# Fitting a minibinder to a Gcp-like domain

A lone arginine supplied the only basic side chain in an otherwise largely nonpolar and acidic binding site. It belonged to the target, a Gcp-like domain-containing protein from the Patescibacteria group, of which the sequence below may represent a single domain. All structures and binding effects described here were computed, and none was measured.

Target sequence: MKALAILAQDINRLTVGWVEDGGLVRETEFASGPESCLSSIDRFLKEQGRSIDEAEAVLVVNGPGAFTAIRASTTLANAIAFARSIPVHTAENPTRLPLRELVAAGAFRPGNGYAVPVYDRPPHITLPKRV

Starting binder sequence: MSVVEKFESLVENFEKNASPEERRIQRKVEKSAKTWSEIDDEELLEFFKDHVEEYDEYKDSPLGKAHFYFVVVLYREAKKRGLL

Co-folded model of the target and the binder:
Amino acid sequence: MKALAILAQDINRLTVGWVEDGGLVRETEFASGPESCLSSIDRFLKEQGRSIDEAEAVLVVNGPGAFTAIRASTTLANAIAFARSIPVHTAENPTRLPLRELVAAGAFRPGNGYAVPVYDRPPHITLPKRV
Amino acid sequence: MSVVEKFESLVENFEKNASPEERRIQRKVEKSAKTWSEIDDEELLEFFKDHVEEYDEYKDSPLGKAHFYFVVVLYREAKKRGLL
Repeated sequence: MKALAILAQDINRLTVGWVEDGGLVRETEFASGPESCLSSIDRFLKEQGRSIDEAEAVLVVNGPGAFTAIRASTTLANAIAFARSIPVHTAENPTRLPLRELVAAGAFRPGNGYAVPVYDRPPHITLPKRV
Repeated sequence: MSVVEKFESLVENFEKNASPEERRIQRKVEKSAKTWSEIDDEELLEFFKDHVEEYDEYKDSPLGKAHFYFVVVLYREAKKRGLL
């Protein structure tokens, strides 16, 4: 199975990878924001001499992470998958493992047909009584 | 004609002429993107304008359709808020 992989949990860093048969073939980390997610994917594929037409799935880390980064990458992953009629597989990555470790662990799993974002939460917890 | 007005024309054409399959894909993308209602106005507008300016670059690639569907989500959310 050939797949495009996307890991964008922070607003200034994006990793794009190519996976074949459960193994990471290539990855590139871009120092780019959520607005550049599509252009980074396009550059990655072109530099590999690949087309998105070769992908049989899209793998995306759906969080937790920065709101804009997760929202943009998951929405784009879903749009690519829907336009290509291929599945989206997701992995939650709370411990911020690198893409290679997620792929090696088989962390990406089928969802309900599309990626659902998981965001970072504020660390503050308000207790019911403040006496 | 502004880049936003050009994109508005593309959306109007899409709404009139899209195939049943293209419409189904757009609805799936929009359903998957409901969290964009949570973004503030300034960030939404900036994101939309950045992406609509890049549209011509990707429109003829295999990623072009995915890009269009994504920008339509941003466009429709901005229109709903009265920002466009």

In the starting model of the 84-residue binder, that arginine, target R71, formed a salt bridge with binder E38. The binder's second helix lay along target T75, N78, A79 and F82. Its third helix met target P34, E35 and T68, and its fourth rested against target L38, A79, I80 and A83. Each step made one substitution in the best design so far and was compared with that design.

## Step 1: E21Q

The E21Q variant was expected to bind the target as well as the starting design. Neither glutamate nor glutamine at this position in the second helix kept a steady hold on the target, so the lost charge probably had no partner to miss. The starting design was retained.

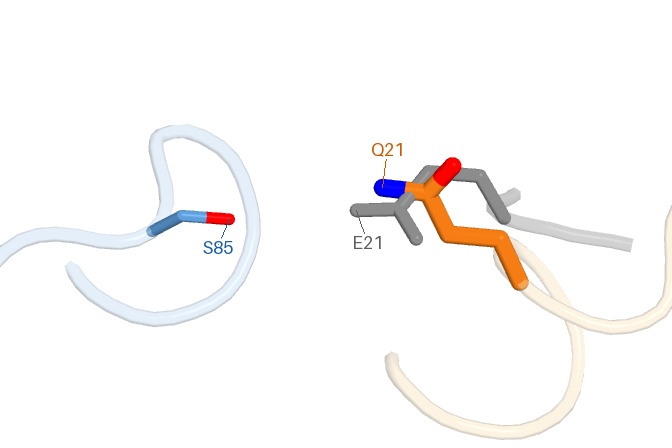
E21Q near target S85, with the old side chain in gray, the new one in orange and the target in blue. Here and below, any dashes link polar atoms that lie close in one sampled model; some don't hold up in repeat predictions, and the text doesn't count them.

## Step 2: I39F

When I39F was made, predicted binding was far poorer. The isoleucine, in a binder loop, had only grazed target R71. Phenylalanine reached target F67 and T68, while binder A66 lost contact with target A79. The rigid ring may have wedged the binder out of position, showing that added contact need not mean a better fit. Isoleucine stayed.

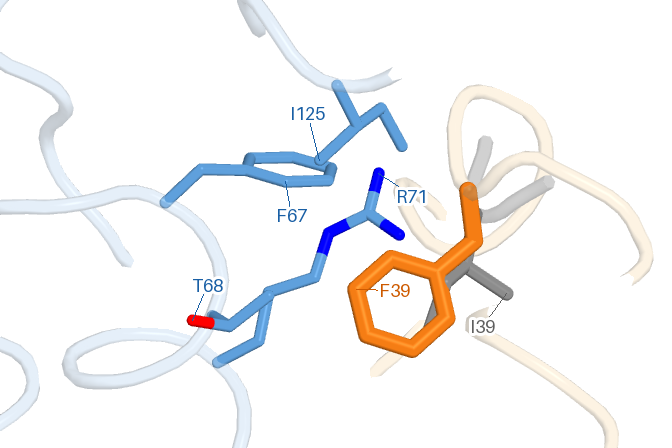
I39F with target F67, T68, R71 and I125.

## Step 3: A66V

With A66V, the models suggested, the binder might well hold the target just as before. Valine in the fourth helix touched target A79 and I80, as alanine had. Binder F70 gained contact with target L76, but binder Y69 left target A83. The patch apparently accepted a slightly larger nonpolar group without rewarding it, and alanine was kept.

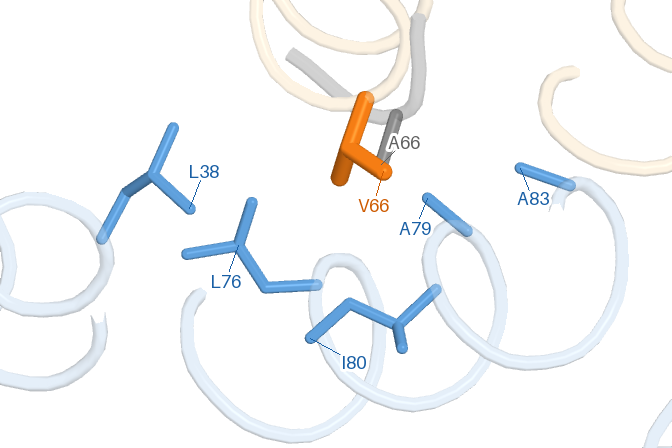
A66V among target L38, L76, A79, I80 and A83.

## Step 4: Y58N

The Y58N variant was predicted to bind more tightly than the best design so far. The loop tyrosine had lain against target L38, S39 and D42, whereas asparagine only brushed L38 and S39. Meanwhile, binder H51 gained a hydrogen bond to the backbone of target P34, and binder E54 met target S36. Removing the bulky ring may have let the third helix settle closer. Y58N was carried forward.

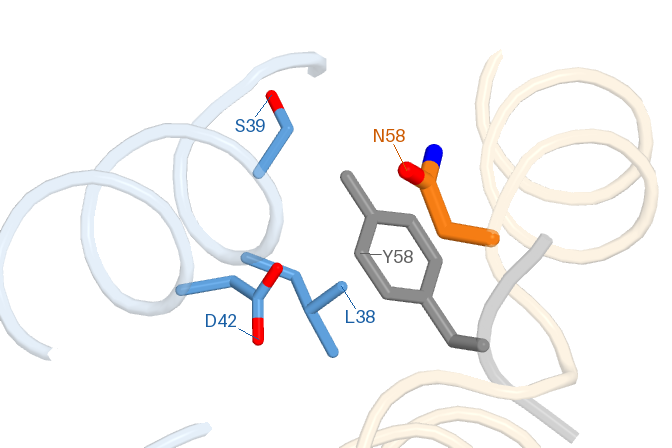
Y58N beside target L38, S39 and D42.

## Step 5: H67F

Once H67F was made, computed binding was better. Histidine in the fourth helix had touched target L38, and phenylalanine reached both L38 and L76. Binder F70 also gained contact with target A72 and L76, although the new hydrogen bond from binder H51 disappeared. A nonpolar ring probably suited these leucines better than histidine, whose nitrogens are costly to bury without partners. H67F joined Y58N.

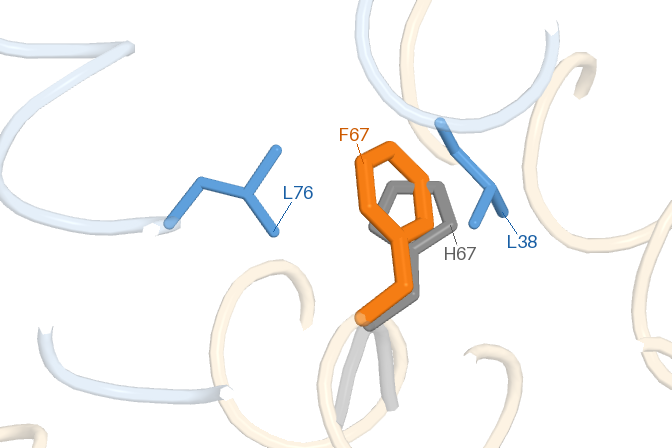
H67F with target L38 and L76.

## Step 6: D50M

With D50M, the binder was expected to hold the target less avidly. Aspartate in the third helix had sat against target E35, a like charge, and methionine kept the contact without the repulsion. However, binder T35 lost its hydrogen bonds to target R71 and Y119, and binder W36 left target A72. These distant losses may have outweighed any electrostatic relief. Aspartate remained.

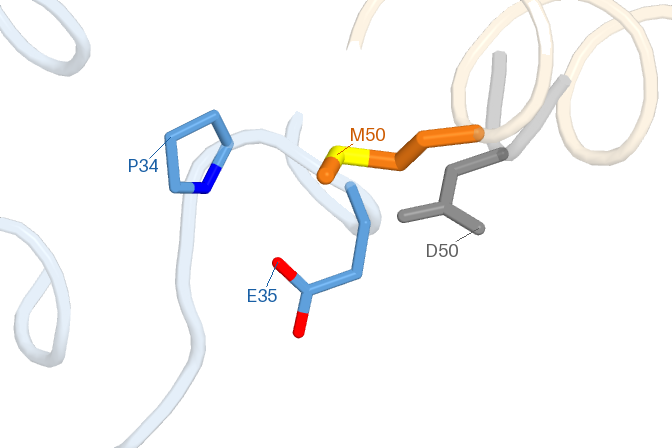
D50M beside target P34 and E35.

## Step 7: A66G

The A66G variant was predicted to bind far less tightly than the best design so far. Alanine's methyl group had rested on target I80, while glycine scarcely reached target A79 and A83. Binder V29, T35 and W36 also lost contacts. Glycine probably left a gap and loosened the fourth helix, which would fit the earlier tolerance of valine. It was not adopted.

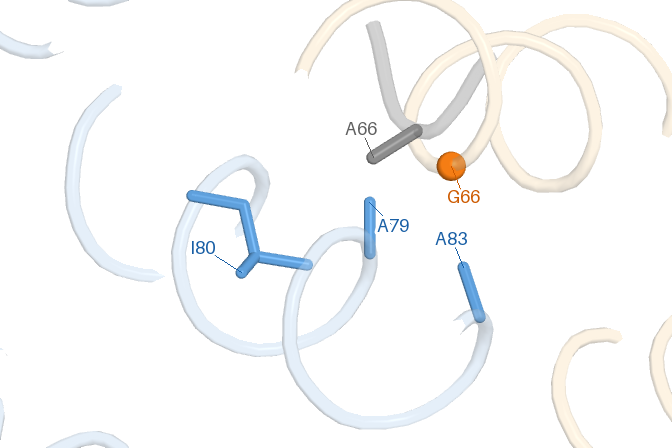
A66G facing target A79, I80 and A83.

## Step 8: S32M

When S32M was made, modelled binding was poorer. Serine in the second helix had nestled against target N78, F82 and Y114. Methionine kept the aromatic neighbors but lost N78, suggesting that its long side chain did not fit the same space. Serine stayed.

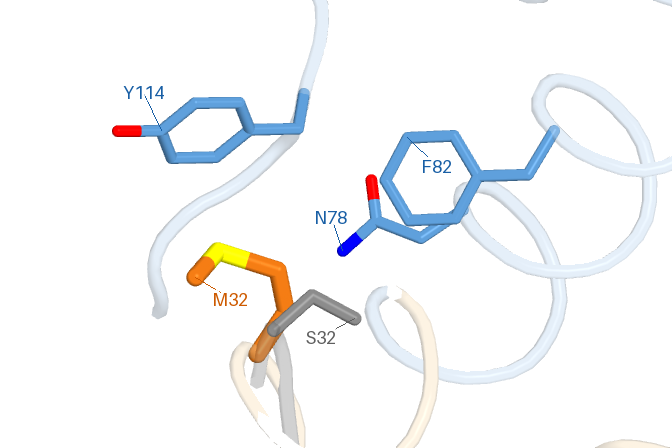
S32M with target N78, F82 and Y114.

## Step 9: K28S

With K28S, the binder was expected to hold the target much as before. Serine touched target F82 from the second helix, as lysine had, and binder I39 gained contact with target R71. Neither the length nor the charge of lysine seemed necessary, but with nothing gained overall, it was left in place.

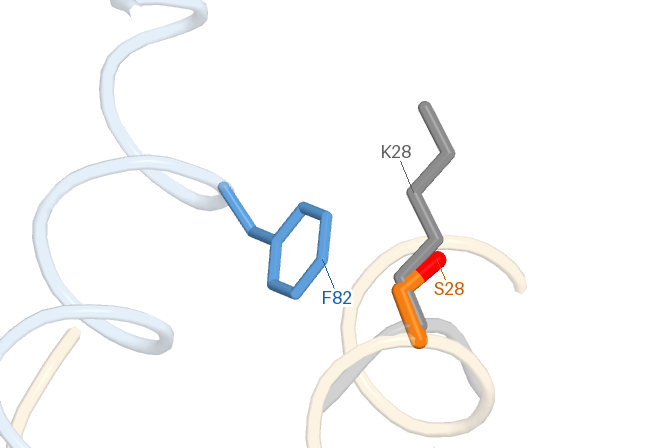
K28S beside target F82.

## Step 10: E43S

The E43S variant was computed to bind less tightly than the best design so far. Glutamate in the third helix had formed a hydrogen bond with target T68, and serine made no lasting contact. Although serine can form hydrogen bonds, it was probably too short to span this distance. Glutamate was retained.

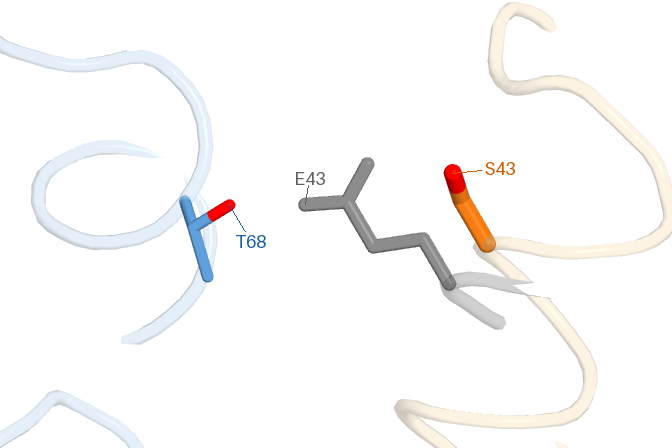
E43S opposite target T68.

## Step 11: H51Q

Once H51Q was made, predicted binding was better. Histidine in the third helix had by now simply leaned on target E35. Glutamine preserved that contact and added a hydrogen bond to the E35 backbone, probably because its flexible side chain could aim an amide more freely than histidine could turn its ring. H51Q was carried forward with Y58N and H67F.

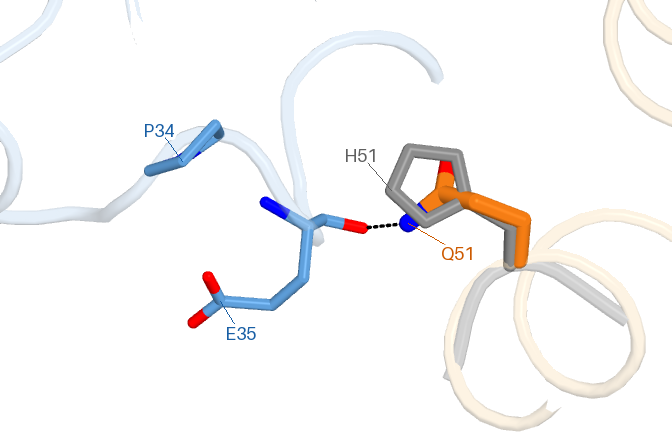
H51Q with target P34 and E35.

## Step 12: A66G

With A66G, now in the design containing Q51, the binder was expected to hold the target less avidly. Position 66 again lost target I80, and binder F70 left target L76. A new hydrogen bond from binder N58 to target S39 apparently did not compensate. The penalty was smaller than in step 7 but pointed to the same need for a side chain. Alanine stayed.

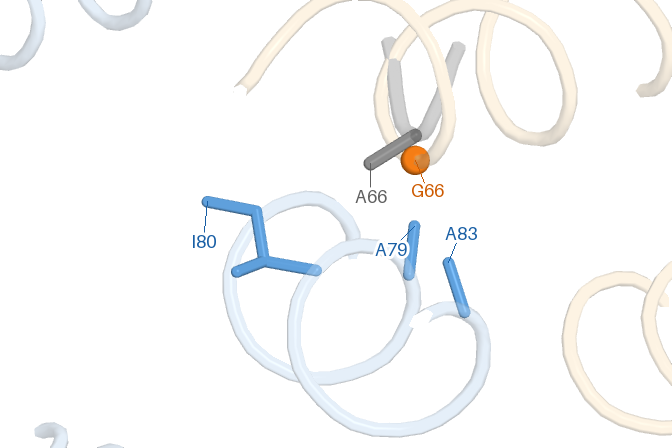
A66G with target A79, I80 and A83.

## Step 13: D40P

The D40P variant was predicted to bind as well as the best design so far. Neither residue at this loop position engaged the target steadily. Proline restricts the backbone, but the loop seemed to accept it without benefit. The substitution was set aside.

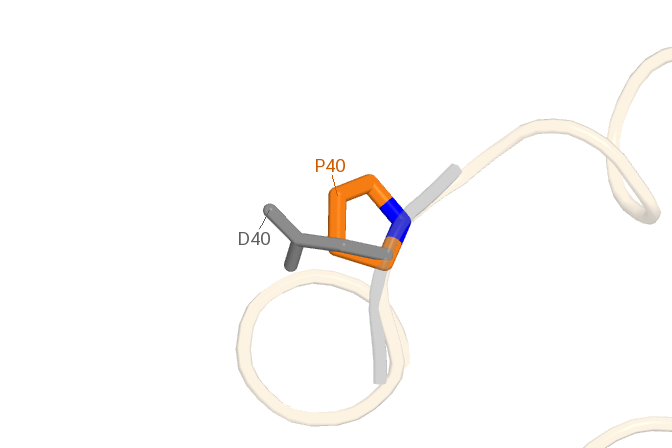
D40P, with no target residue close enough to be drawn.

## Step 14: S32A

When S32A was made, computed binding was comparable. Alanine touched target N78, F82 and Y114, just as serine had. Together with the methionine result, this suggested that small size mattered more here than the hydroxyl group. The design kept serine.

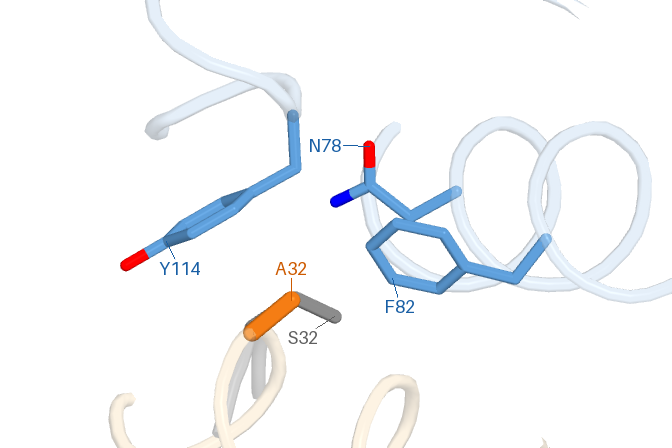
S32A among target N78, F82 and Y114.

## Step 15: K31E

With K31E, the models suggested, the binder might well hold the target just as before. Lysine and glutamate in the second helix each only skimmed target Y114. The unnoticed charge reversal implied that this position lay mostly outside the interface. Lysine remained.

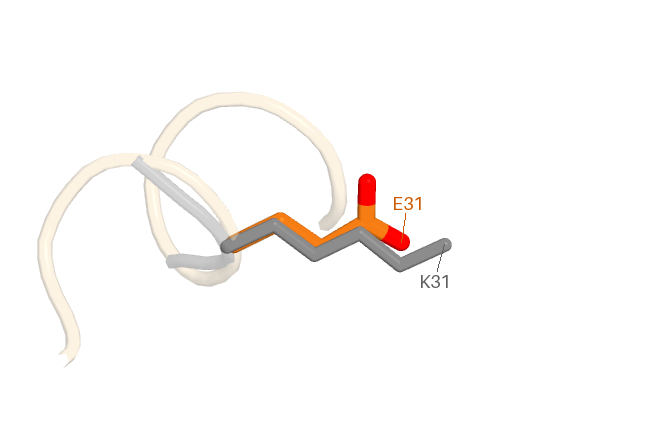
K31E, with no target residue near enough to appear.

## Step 16: L63G

The L63G variant was expected to bind less tightly than the best design so far. Leucine in the fourth helix had fitted among target L38, I41, D42, I52 and I80, whereas glycine only grazed L38 and I52. Binder D50 and E54 also lost contacts, and binder S61 lost its hydrogen bond to target D42. Emptying this mostly hydrophobic pocket probably unsettled its surroundings. Leucine was kept.

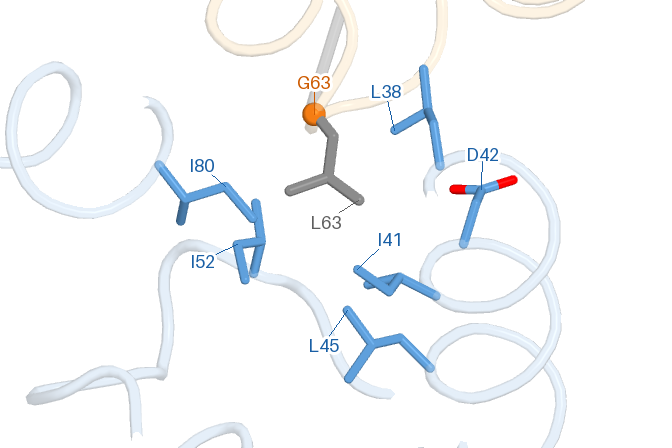
L63G with target L38, I41, D42, L45, I52 and I80.

## Step 17: I39M

When I39M was made, predicted binding was comparable. The loop isoleucine had no steady target contact in this design, while methionine reached target T68. Phenylalanine had touched T68 too, so its penalty more likely arose from its rigid bulk than from that contact. Flexible methionine offered no advantage and was not adopted.

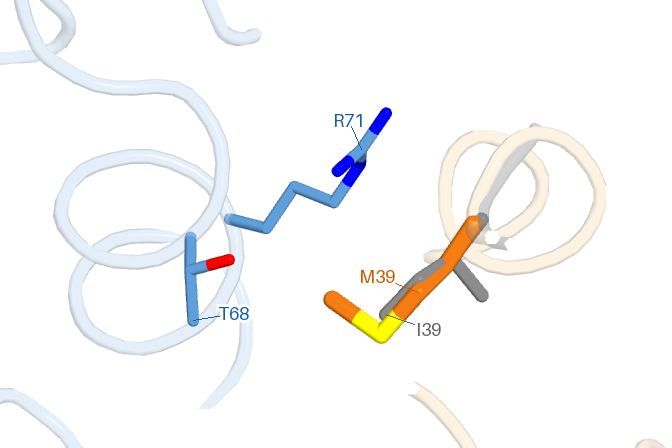
I39M near target T68 and R71.

## Step 18: N58T

With N58T, the binder was expected to hold the target much as before. The loop asparagine had come to rest on target L38, and threonine touched target S39 and D42 instead. Binder E54 and F70 gained contacts, while binder S32 and L63 lost some. Tyrosine had also touched S39 and D42, so the benefit in step 4 probably came from a smaller side chain rather than from avoiding those residues. Asparagine stayed.

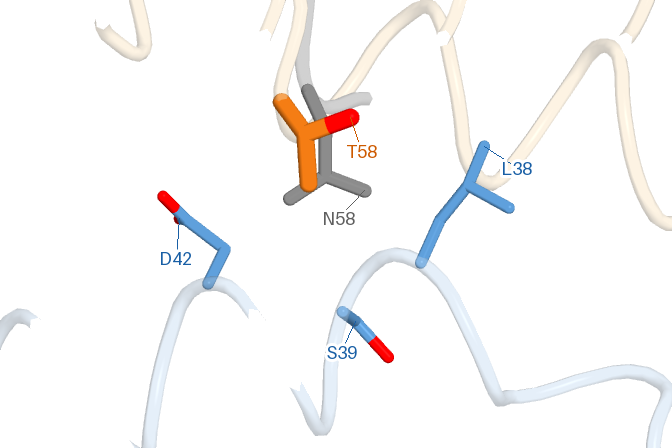
N58T beside target L38, S39 and D42.

## Step 19: K28R

The K28R variant was predicted to bind as well as the best design so far. Arginine lay against target F82, as lysine and serine had, and binder S32 gained a hydrogen bond to target N78. Arginine can stack on aromatic rings, but no net benefit appeared, and lysine was retained.

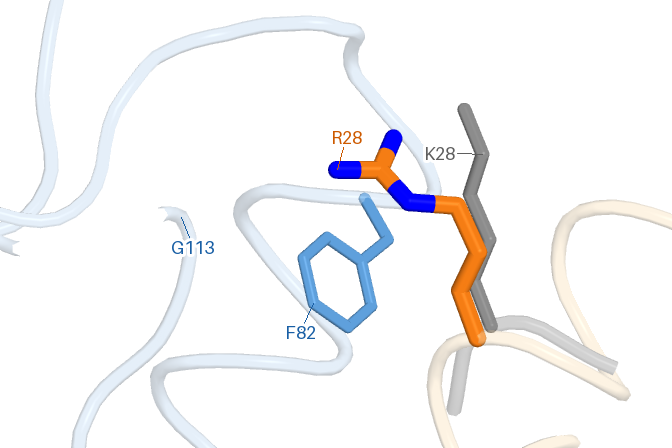
K28R near target F82 and G113.

## The best design and what the target favored

The best design overall was H51Q/Y58N/H67F. It was predicted to bind far better than the starting design, and its interface was modelled with confidence.

Final binder sequence: MSVVEKFESLVENFEKNASPEERRIQRKVEKSAKTWSEIDDEELLEFFKDQVEEYDENKDSPLGKAFFYFVVVLYREAKKRGLL

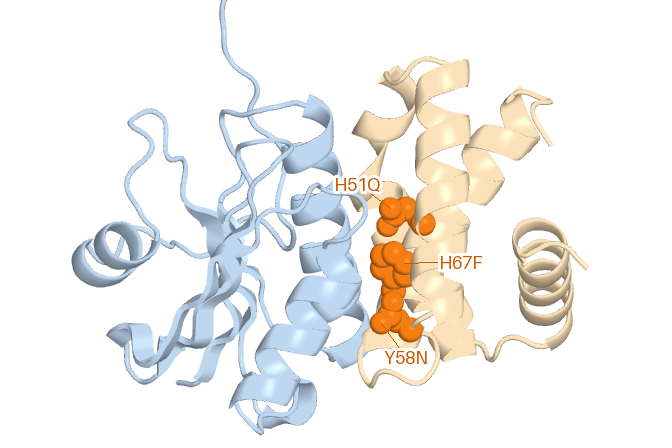
The final complex, with the target in pale blue, the binder in pale orange and the side chains that differ from the start as orange spheres.

The predictions favored nonpolar side chains on the binder's fourth helix: leucine at 63 in the pocket around target L38, I52 and I80, phenylalanine at 67 against target L38 and L76, and alanine or valine at 66 beside target I80. On the third helix they favored polar side chains with enough reach, namely glutamate at 43 for target T68 and glutamine at 51 for the backbone of target E35. Small residues suited binder position 32 (serine or alanine) and position 58 (asparagine or threonine).

Binder I25, V29, W36, F47 and F70 supplied further packing, and binder E38 kept its salt bridge to target R71, but none of these was varied. Binder positions 21, 28, 31 and 40 tolerated the substitutions tried.

The predictions argued against glycine at binder positions 63 and 66, and against shortening E43 to serine. They also disfavored the bulk of methionine at 32, phenylalanine at 39 and tyrosine at 58, as well as methionine at 50, even though it removed a like-charge pair.